# Side-chain replacements in a minibinder against 3-dehydroquinate dehydratase

On bacterial 3-dehydroquinate dehydratase, the binder covers a largely nonpolar surface where helices lie beside a strand and its adjoining loop. All structures and binding effects described here are model predictions, and experiments might show something different.

The target sequence is MADIAVIHGPNLNMLGKREPEIYGAMEFDQLNEAIRRMGEQLGHNVQIFQSNHEGAIVDYIQGLSGKSNAIVINPGAFTHTSIAIRDALLAVGIPVIEVHMSNIHKREKFRTKSYICDIALGSIIGFGAQSYLLALAALSGVLGGQKQ

The starting binder, of 92 residues, is SEKEFEKILLEKIEKAEEGDPEAFDELFSFIEENKDEVKKLLQNASDEVADRILSKLGKVLIQYILRNPLSAKEVMYYIQYLQSLVQAYAEQ

In silico complex, binder last:
Amino acid sequence: MADIAVIHGPNLNMLGKREPEIYGAMEFDQLNEAIRRMGEQLGHNVQIFQSNHEGAIVDYIQGLSGKSNAIVINPGAFTHTSIAIRDALLAVGIPVIEVHMSNIHKREKFRTKSYICDIALGSIIGFGAQSYLLALAALSGVLGGQKQ
Amino acid sequence: SEKEFEKILLEKIEKAEEGDPEAFDELFSFIEENKDEVKKLLQNASDEVADRILSKLGKVLIQYILRNPLSAKEVMYYIQYLQSLVQAYAEQ
Repeated sequence: MADIAVIHGPNLNMLGKREPEIYGAMEFDQLNEAIRRMGEQLGHNVQIFQSNHEGAIVDYIQGLSGKSNAIVINPGAFTHTSIAIRDALLAVGIPVIEVHMSNIHKREKFRTKSYICDIALGSIIGFGAQSYLLALAALSGVLGGQKQ
Repeated sequence: SEKEFEKILLEKIEKAEEGDPEAFDELFSFIEENKDEVKKLLQNASDEVADRILSKLGKVLIQYILRNPLSAKEVMYYIQYLQSLVQAYAEQ
């Protein structure tokens, strides 16, 4: 059993309320319910945090030190701009998986740069809500050790 | 044709959406045997179509994991394999 923090960056709280043709009909609460359910099925304790504010995300990450075993983060637009979030993740030293619901490599060129990807265990991009669930599954392998 | 290939891929995905191991194996083998065509399809499709296909593949893998005990290595292998279909990973 592991304690996993799932972090949503800017505007993820608007899922299902804005641009439904881009993000589909799934609402933010439904996404978080799926994340919690998958965590329970995998035997993990999941906590979920969302903020539109860079500093709040930094502060939240700092508070995970000694409490969380892993982080799943969708930094939203801060993926492409935030050295502050990158440095907070480095400072706590907690294993991180970066996720994105859409394929950022097929969008604007400025969305192909990630300040998180090189310090994360990996990135899961473009599977919609499943990106988060796949990250939880991957962390079971990393954190629970390998059983043959 | 590319349209015929897309239709076949979507049909195999649909069969595997409930996590059936035989349907999953058929889908995975099909993708592996046609990896270049799958990548071309995803790169040339509209963002809406590509996103739908990738989301469905992710769902298939999740349903398979939930129904079939996998080692940590197997989980990571399938995730990395599907991720290689994303342009950036396939190029590196």

The binder's third and fourth helices face target helix residues such as M38, Q130, L134 and A138, the strand at I124 and I125, and the loop carrying F127. Each variant is built on the working design, the best so far, and compared with it. Replaced positions always belong to the binder.

## K to L at position 59

Taken alone, K to L at position 59 is predicted to bind about as tightly as the starting design. Lysine on the third helix rests against target Q130, and leucine does the same, which suggests that the contact needs no positive charge. K59 stays.

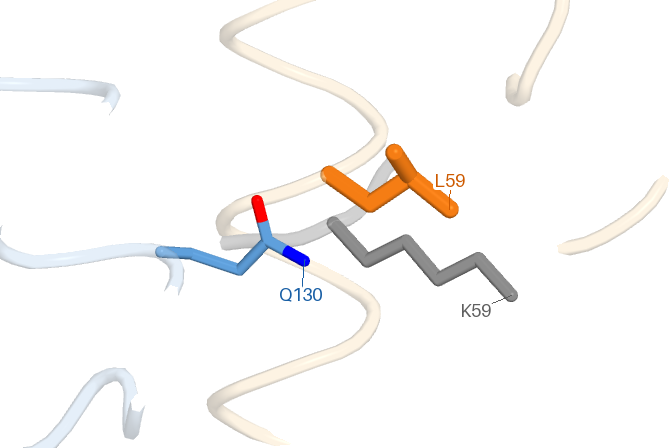
K to L at position 59 beside target Q130, with the old side chain gray, the new one orange and target residues blue. Only one of the repeated predictions is pictured each time, with dashes for its possible hydrogen bonds; the text follows the consensus of the predictions, so the two can differ.

## K to Q at position 59

Following K to Q at position 59, the target is expected to be bound about as well as before. Glutamine also lies against target Q130, so charged, nonpolar and neutral polar side chains all appear to serve here. The working design is unchanged.

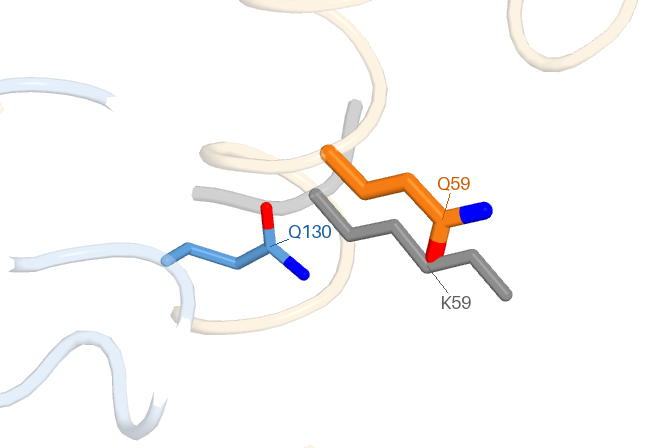
K to Q at position 59, with target Q130.

## S to Y at position 55

For this binder, S to Y at position 55 helps predicted binding. The small serine on the third helix only grazes target G126, F127, G128 and Q130, whereas tyrosine packs against G128 and Q130. Glycine leaves its backbone exposed, and a broad ring is plausibly well suited to covering it. Y55 enters the working design.

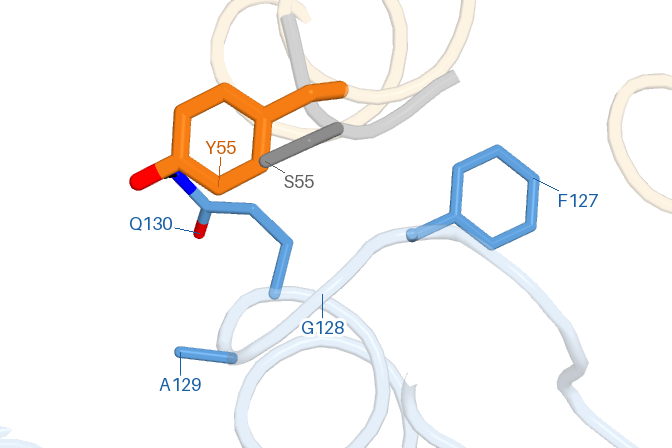
S to Y at position 55, with target F127, G128, A129 and Q130.

## L to R at position 70

Swapped into the working design, L to R at position 70 impairs modelled binding. Neither side chain at this loop position keeps a steady hold on the target, so the contacts do not explain the loss. L70 is retained.

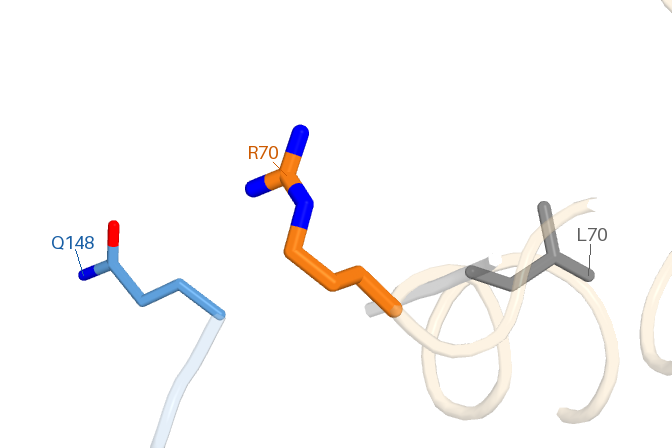
L to R at position 70, with target Q148.

## L to M at position 54 and Q to I at position 83

Together, L to M at position 54 and Q to I at position 83 seem to hurt predicted binding severely. In the working design, L54 on the third helix leans on target F127, and Q83 on the fourth hydrogen-bonds to the backbone of target I125. The variant has no reliable placement on the target, so its contacts are unknown.

An isoleucine side chain cannot make that hydrogen bond, and methionine is more flexible than leucine. Either replacement, or both, could be responsible, and neither is kept.

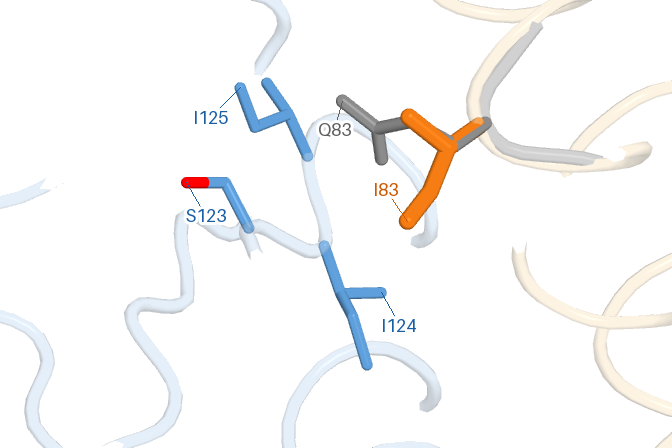
Q to I at position 83, with the variant laid onto the earlier design's pose beside target S123, I124 and I125.

## K to Y at position 59 and Y to D at position 89

The variant with K to Y at position 59 and Y to D at position 89 is predicted to bind more tightly than the working design. K59, by now only brushing target Q130, gives way to a ring that packs against it. Near the binder's C-terminus, Y89 lies against target K106, while aspartate finds no lasting partner. Binder A72 also gains contact with target V142.

Closer packing on Q130 could contribute, as could added negative charge in the neighborhood of a lysine, but the effects cannot be separated. Both replacements are carried forward.

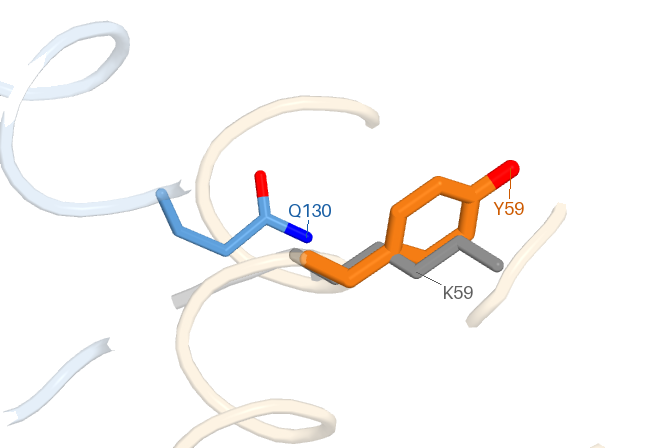
K to Y at position 59, with target Q130.

## G to R at position 58

Following G to R at position 58, the target is expected to be bound less well. Glycine on the third helix makes only glancing contact with target F127, Q130 and L134. Arginine packs against F127 and Q130 and hydrogen-bonds to the latter, but the binder shifts.

Binder Y55 gains a backbone hydrogen bond to Q130, and binder L66 reaches target L42. Meanwhile binder L54 loses target G126 and F127, and binder Y59 loses Q130. The long side chain probably lacks room, and makes its contacts at its neighbors' expense. G58 stays.

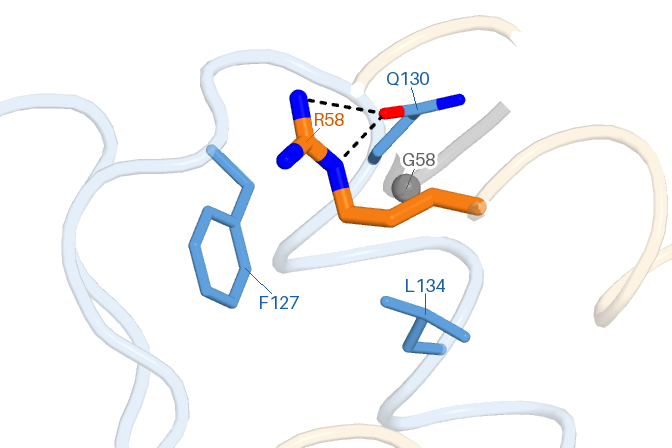
G to R at position 58, with target F127, Q130 and L134.

## L to E at position 54

For this binder, L to E at position 54 greatly hinders predicted binding. Leucine packs against target G126 and F127, which glutamate scarcely reaches. A carboxylate is costly to remove from water and is a poor partner for a phenyl ring, which likely accounts for the loss. Binder Y55 gains a hydrogen bond to target Q130, but this does not compensate, and L54 is retained.

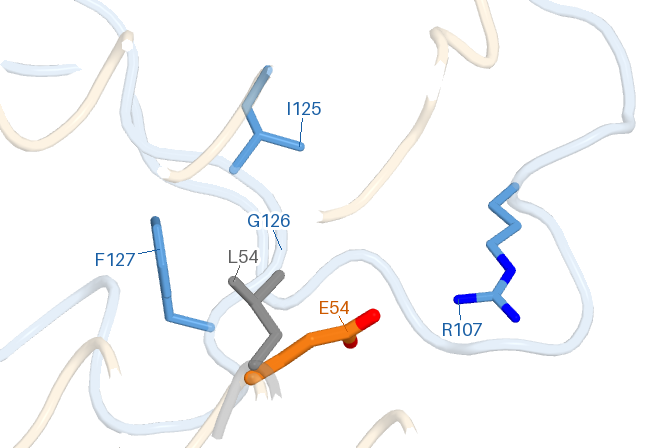
L to E at position 54, with target R107, I125, G126 and F127.

## I to V at position 62

Swapped into the working design, I to V at position 62 boosts computed binding. Isoleucine on the third helix touches target Q130, L133 and L134. Valine keeps both leucines and exchanges Q130 for M38, while binder Y55 forms a hydrogen bond to Q130.

Valine is still nonpolar and branched but has one carbon fewer, which may let the helix settle more comfortably around Q130. V62 is adopted.

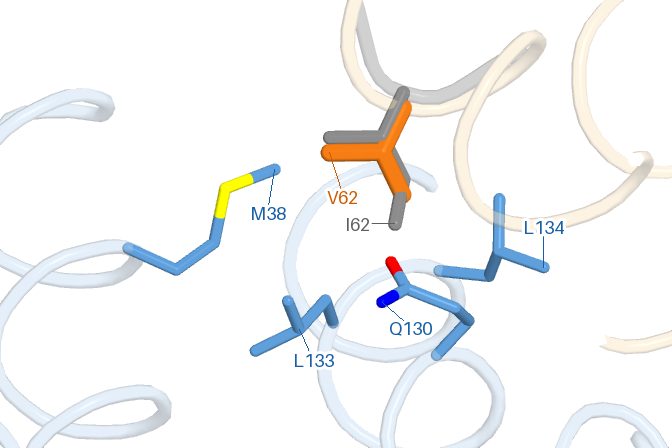
I to V at position 62, with target M38, Q130, L133 and L134.

## A to F at position 72

A to F at position 72 seems to help predicted binding. Alanine on the fourth helix meets target G141 and V142. Phenylalanine leaves G141, keeps V142 and extends to L121 and A138, and binder M76 gains contact with target G122. The ring appears to fill nonpolar space that a methyl group cannot span. F72 joins the working design.

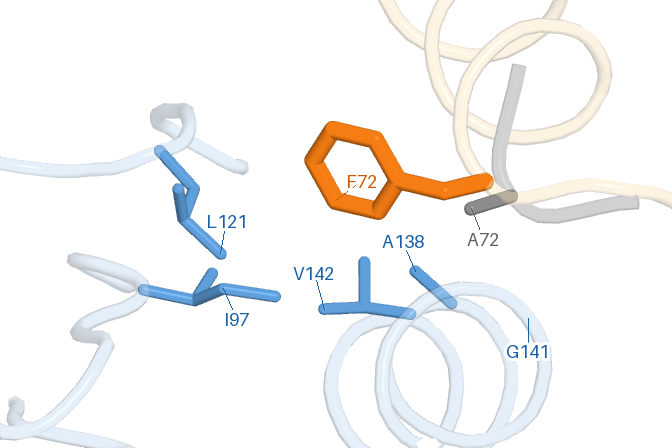
A to F at position 72, with target I97, L121, A138, G141 and V142.

## P to G at position 69

Taken alone, P to G at position 69 is predicted to bind about as tightly as the working design. The loop proline just skims target Q148, and glycine has no steady contact. Binder L54 also loses target G126, and binder V62 loses target M38, so these contacts may individually count for little. P69 stays.

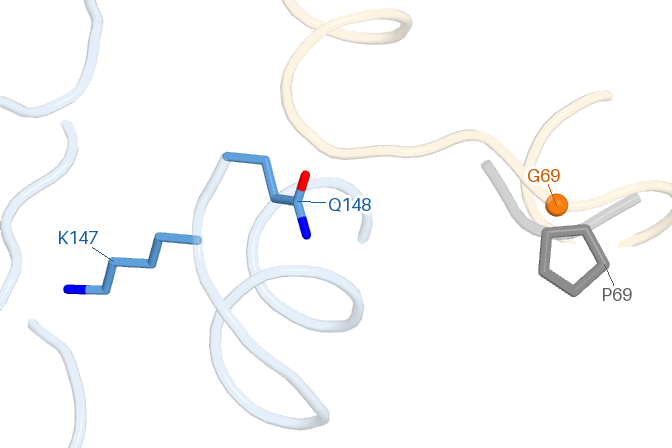
P to G at position 69, with target K147 and Q148.

## V to L at position 86

Following V to L at position 86, the target is expected to be bound about as well as before. Valine on the fourth helix hardly meets target N103, while the longer leucine packs against it, and binder L54 loses target G126. A nonpolar contact with a polar amide may offer little. V86 is retained.

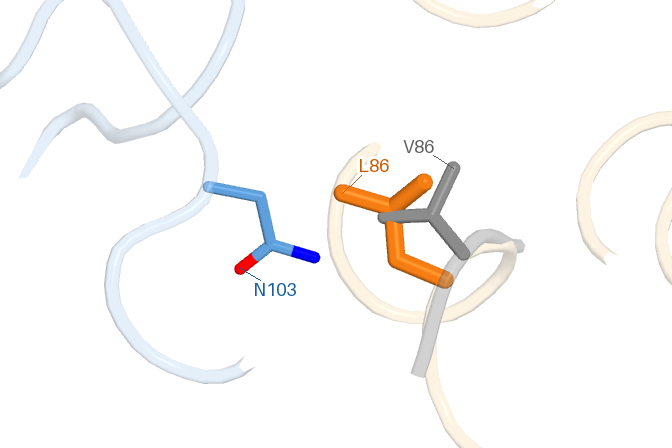
V to L at position 86, with target N103.

## I to M at position 79

For this binder, I to M at position 79 hinders predicted binding. Both side chains pack from the fourth helix against target I124, F127 and L134. Binder L54 loses target G126, but that also happens in variants with no predicted penalty, so the contacts alone give no explanation. Branched isoleucine may fit the site more snugly than flexible methionine. I79 stays.

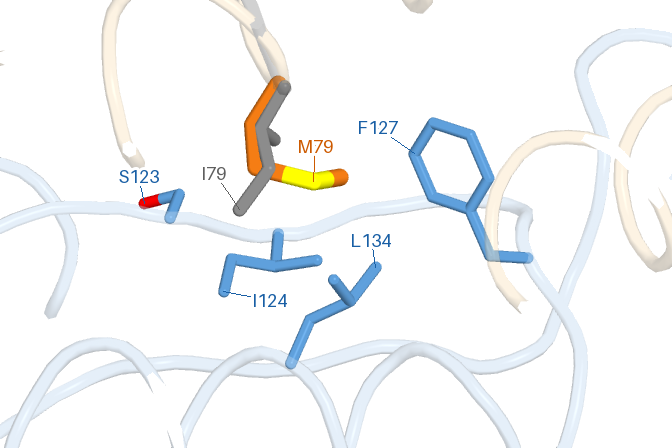
I to M at position 79, with target S123, I124, F127 and L134.

## E to A at position 48

Swapped into the working design, E to A at position 48 leaves modelled binding essentially unaltered. Glutamate on the third helix rests against the target's loop residue Y23, and alanine gives up that contact, which suggests it contributes little. E48 is kept.

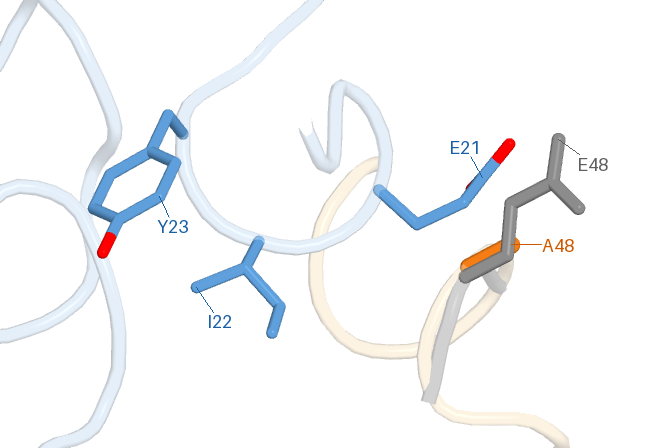
E to A at position 48, with target E21, I22 and Y23.

## D to N at position 25 and Y to K at position 59

Together, D to N at position 25 and Y to K at position 59 seem not to matter for predicted binding. Position 25, on the second helix, has no steady target contact with either residue. The restored lysine packs against target Q130, as tyrosine does. Unless the two effects cancel, the ring is dispensable in this setting, which cautions against crediting it alone for the earlier paired gain. Neither replacement is adopted.

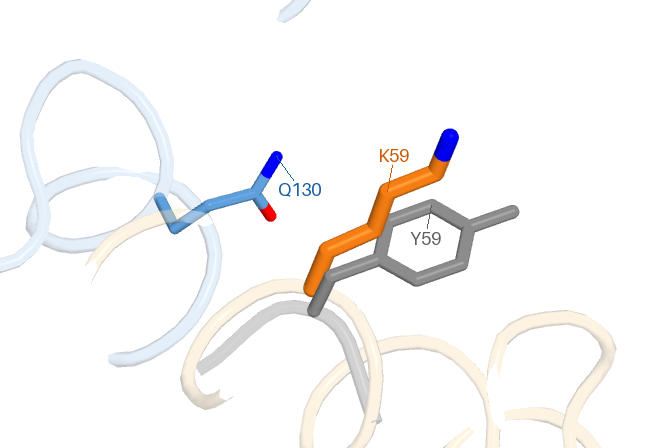
Y to K at position 59, with target Q130.

## E to V at position 48

Taken alone, E to V at position 48 is predicted to bind about as tightly as the working design. Like alanine, valine has no lasting contact with target Y23, reinforcing the inference that this contact is peripheral. E48 remains.

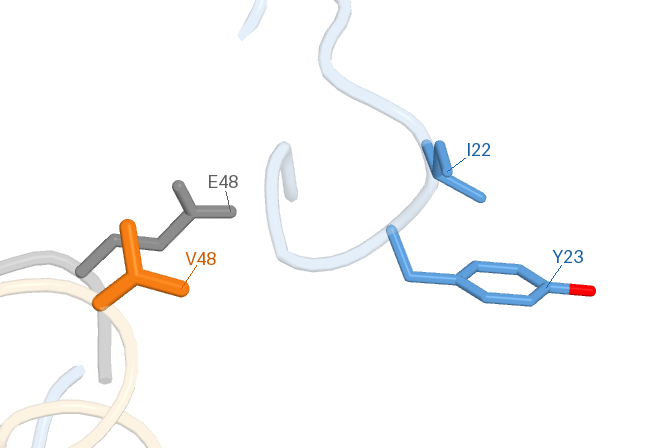
E to V at position 48, with target I22 and Y23.

## What the target wants from a binder

The best design carries S to Y at position 55, K to Y at 59, I to V at 62, A to F at 72 and Y to D at 89. It is predicted to bind far better than the starting design, with a confidently modelled interface.

Its sequence is SEKEFEKILLEKIEKAEEGDPEAFDELFSFIEENKDEVKKLLQNASDEVADRILYKLGYVLVQYILRNPLSFKEVMYYIQYLQSLVQADAEQ

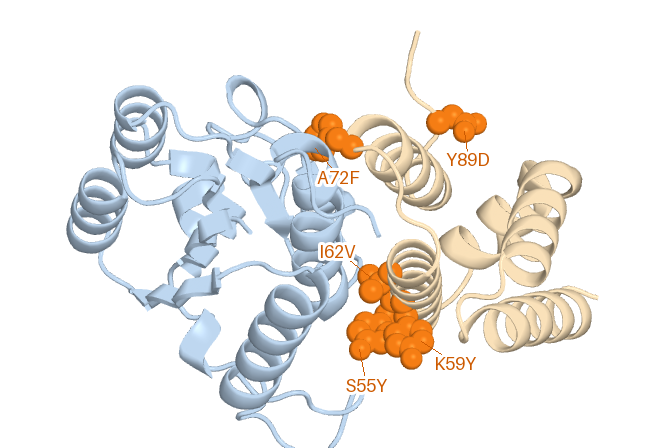
The whole final complex, with the target pale blue, the binder pale orange and side chains that differ from the start as orange spheres.

The predictions favor a close-fitting nonpolar face on two helices. Binder L54, I79 and L82 gather around target F127, while L61, V62, I65 and L66 cover the target helices around M38, L134 and A137. Leucine suits position 54, a compact valine suits 62, and isoleucine is preferred to methionine at 79. Aromatic rings are favored over the original small residues at 55, against target Q130, and at 72, among target L121, A138 and V142.

The polar contacts are hydrogen bonds from binder Y55 to target Q130 and from binder Q83 to the backbone of target I125, although Q83 is never tested alone. Positions 48, 59, 69 and 86 appear tolerant of the residues tried.

The predictions argue most strongly against glutamate at 54 and against combining methionine at 54 with isoleucine at 83. They also disfavor arginine at 58, where glycine seems to leave needed room, and at 70, for reasons the contacts do not reveal.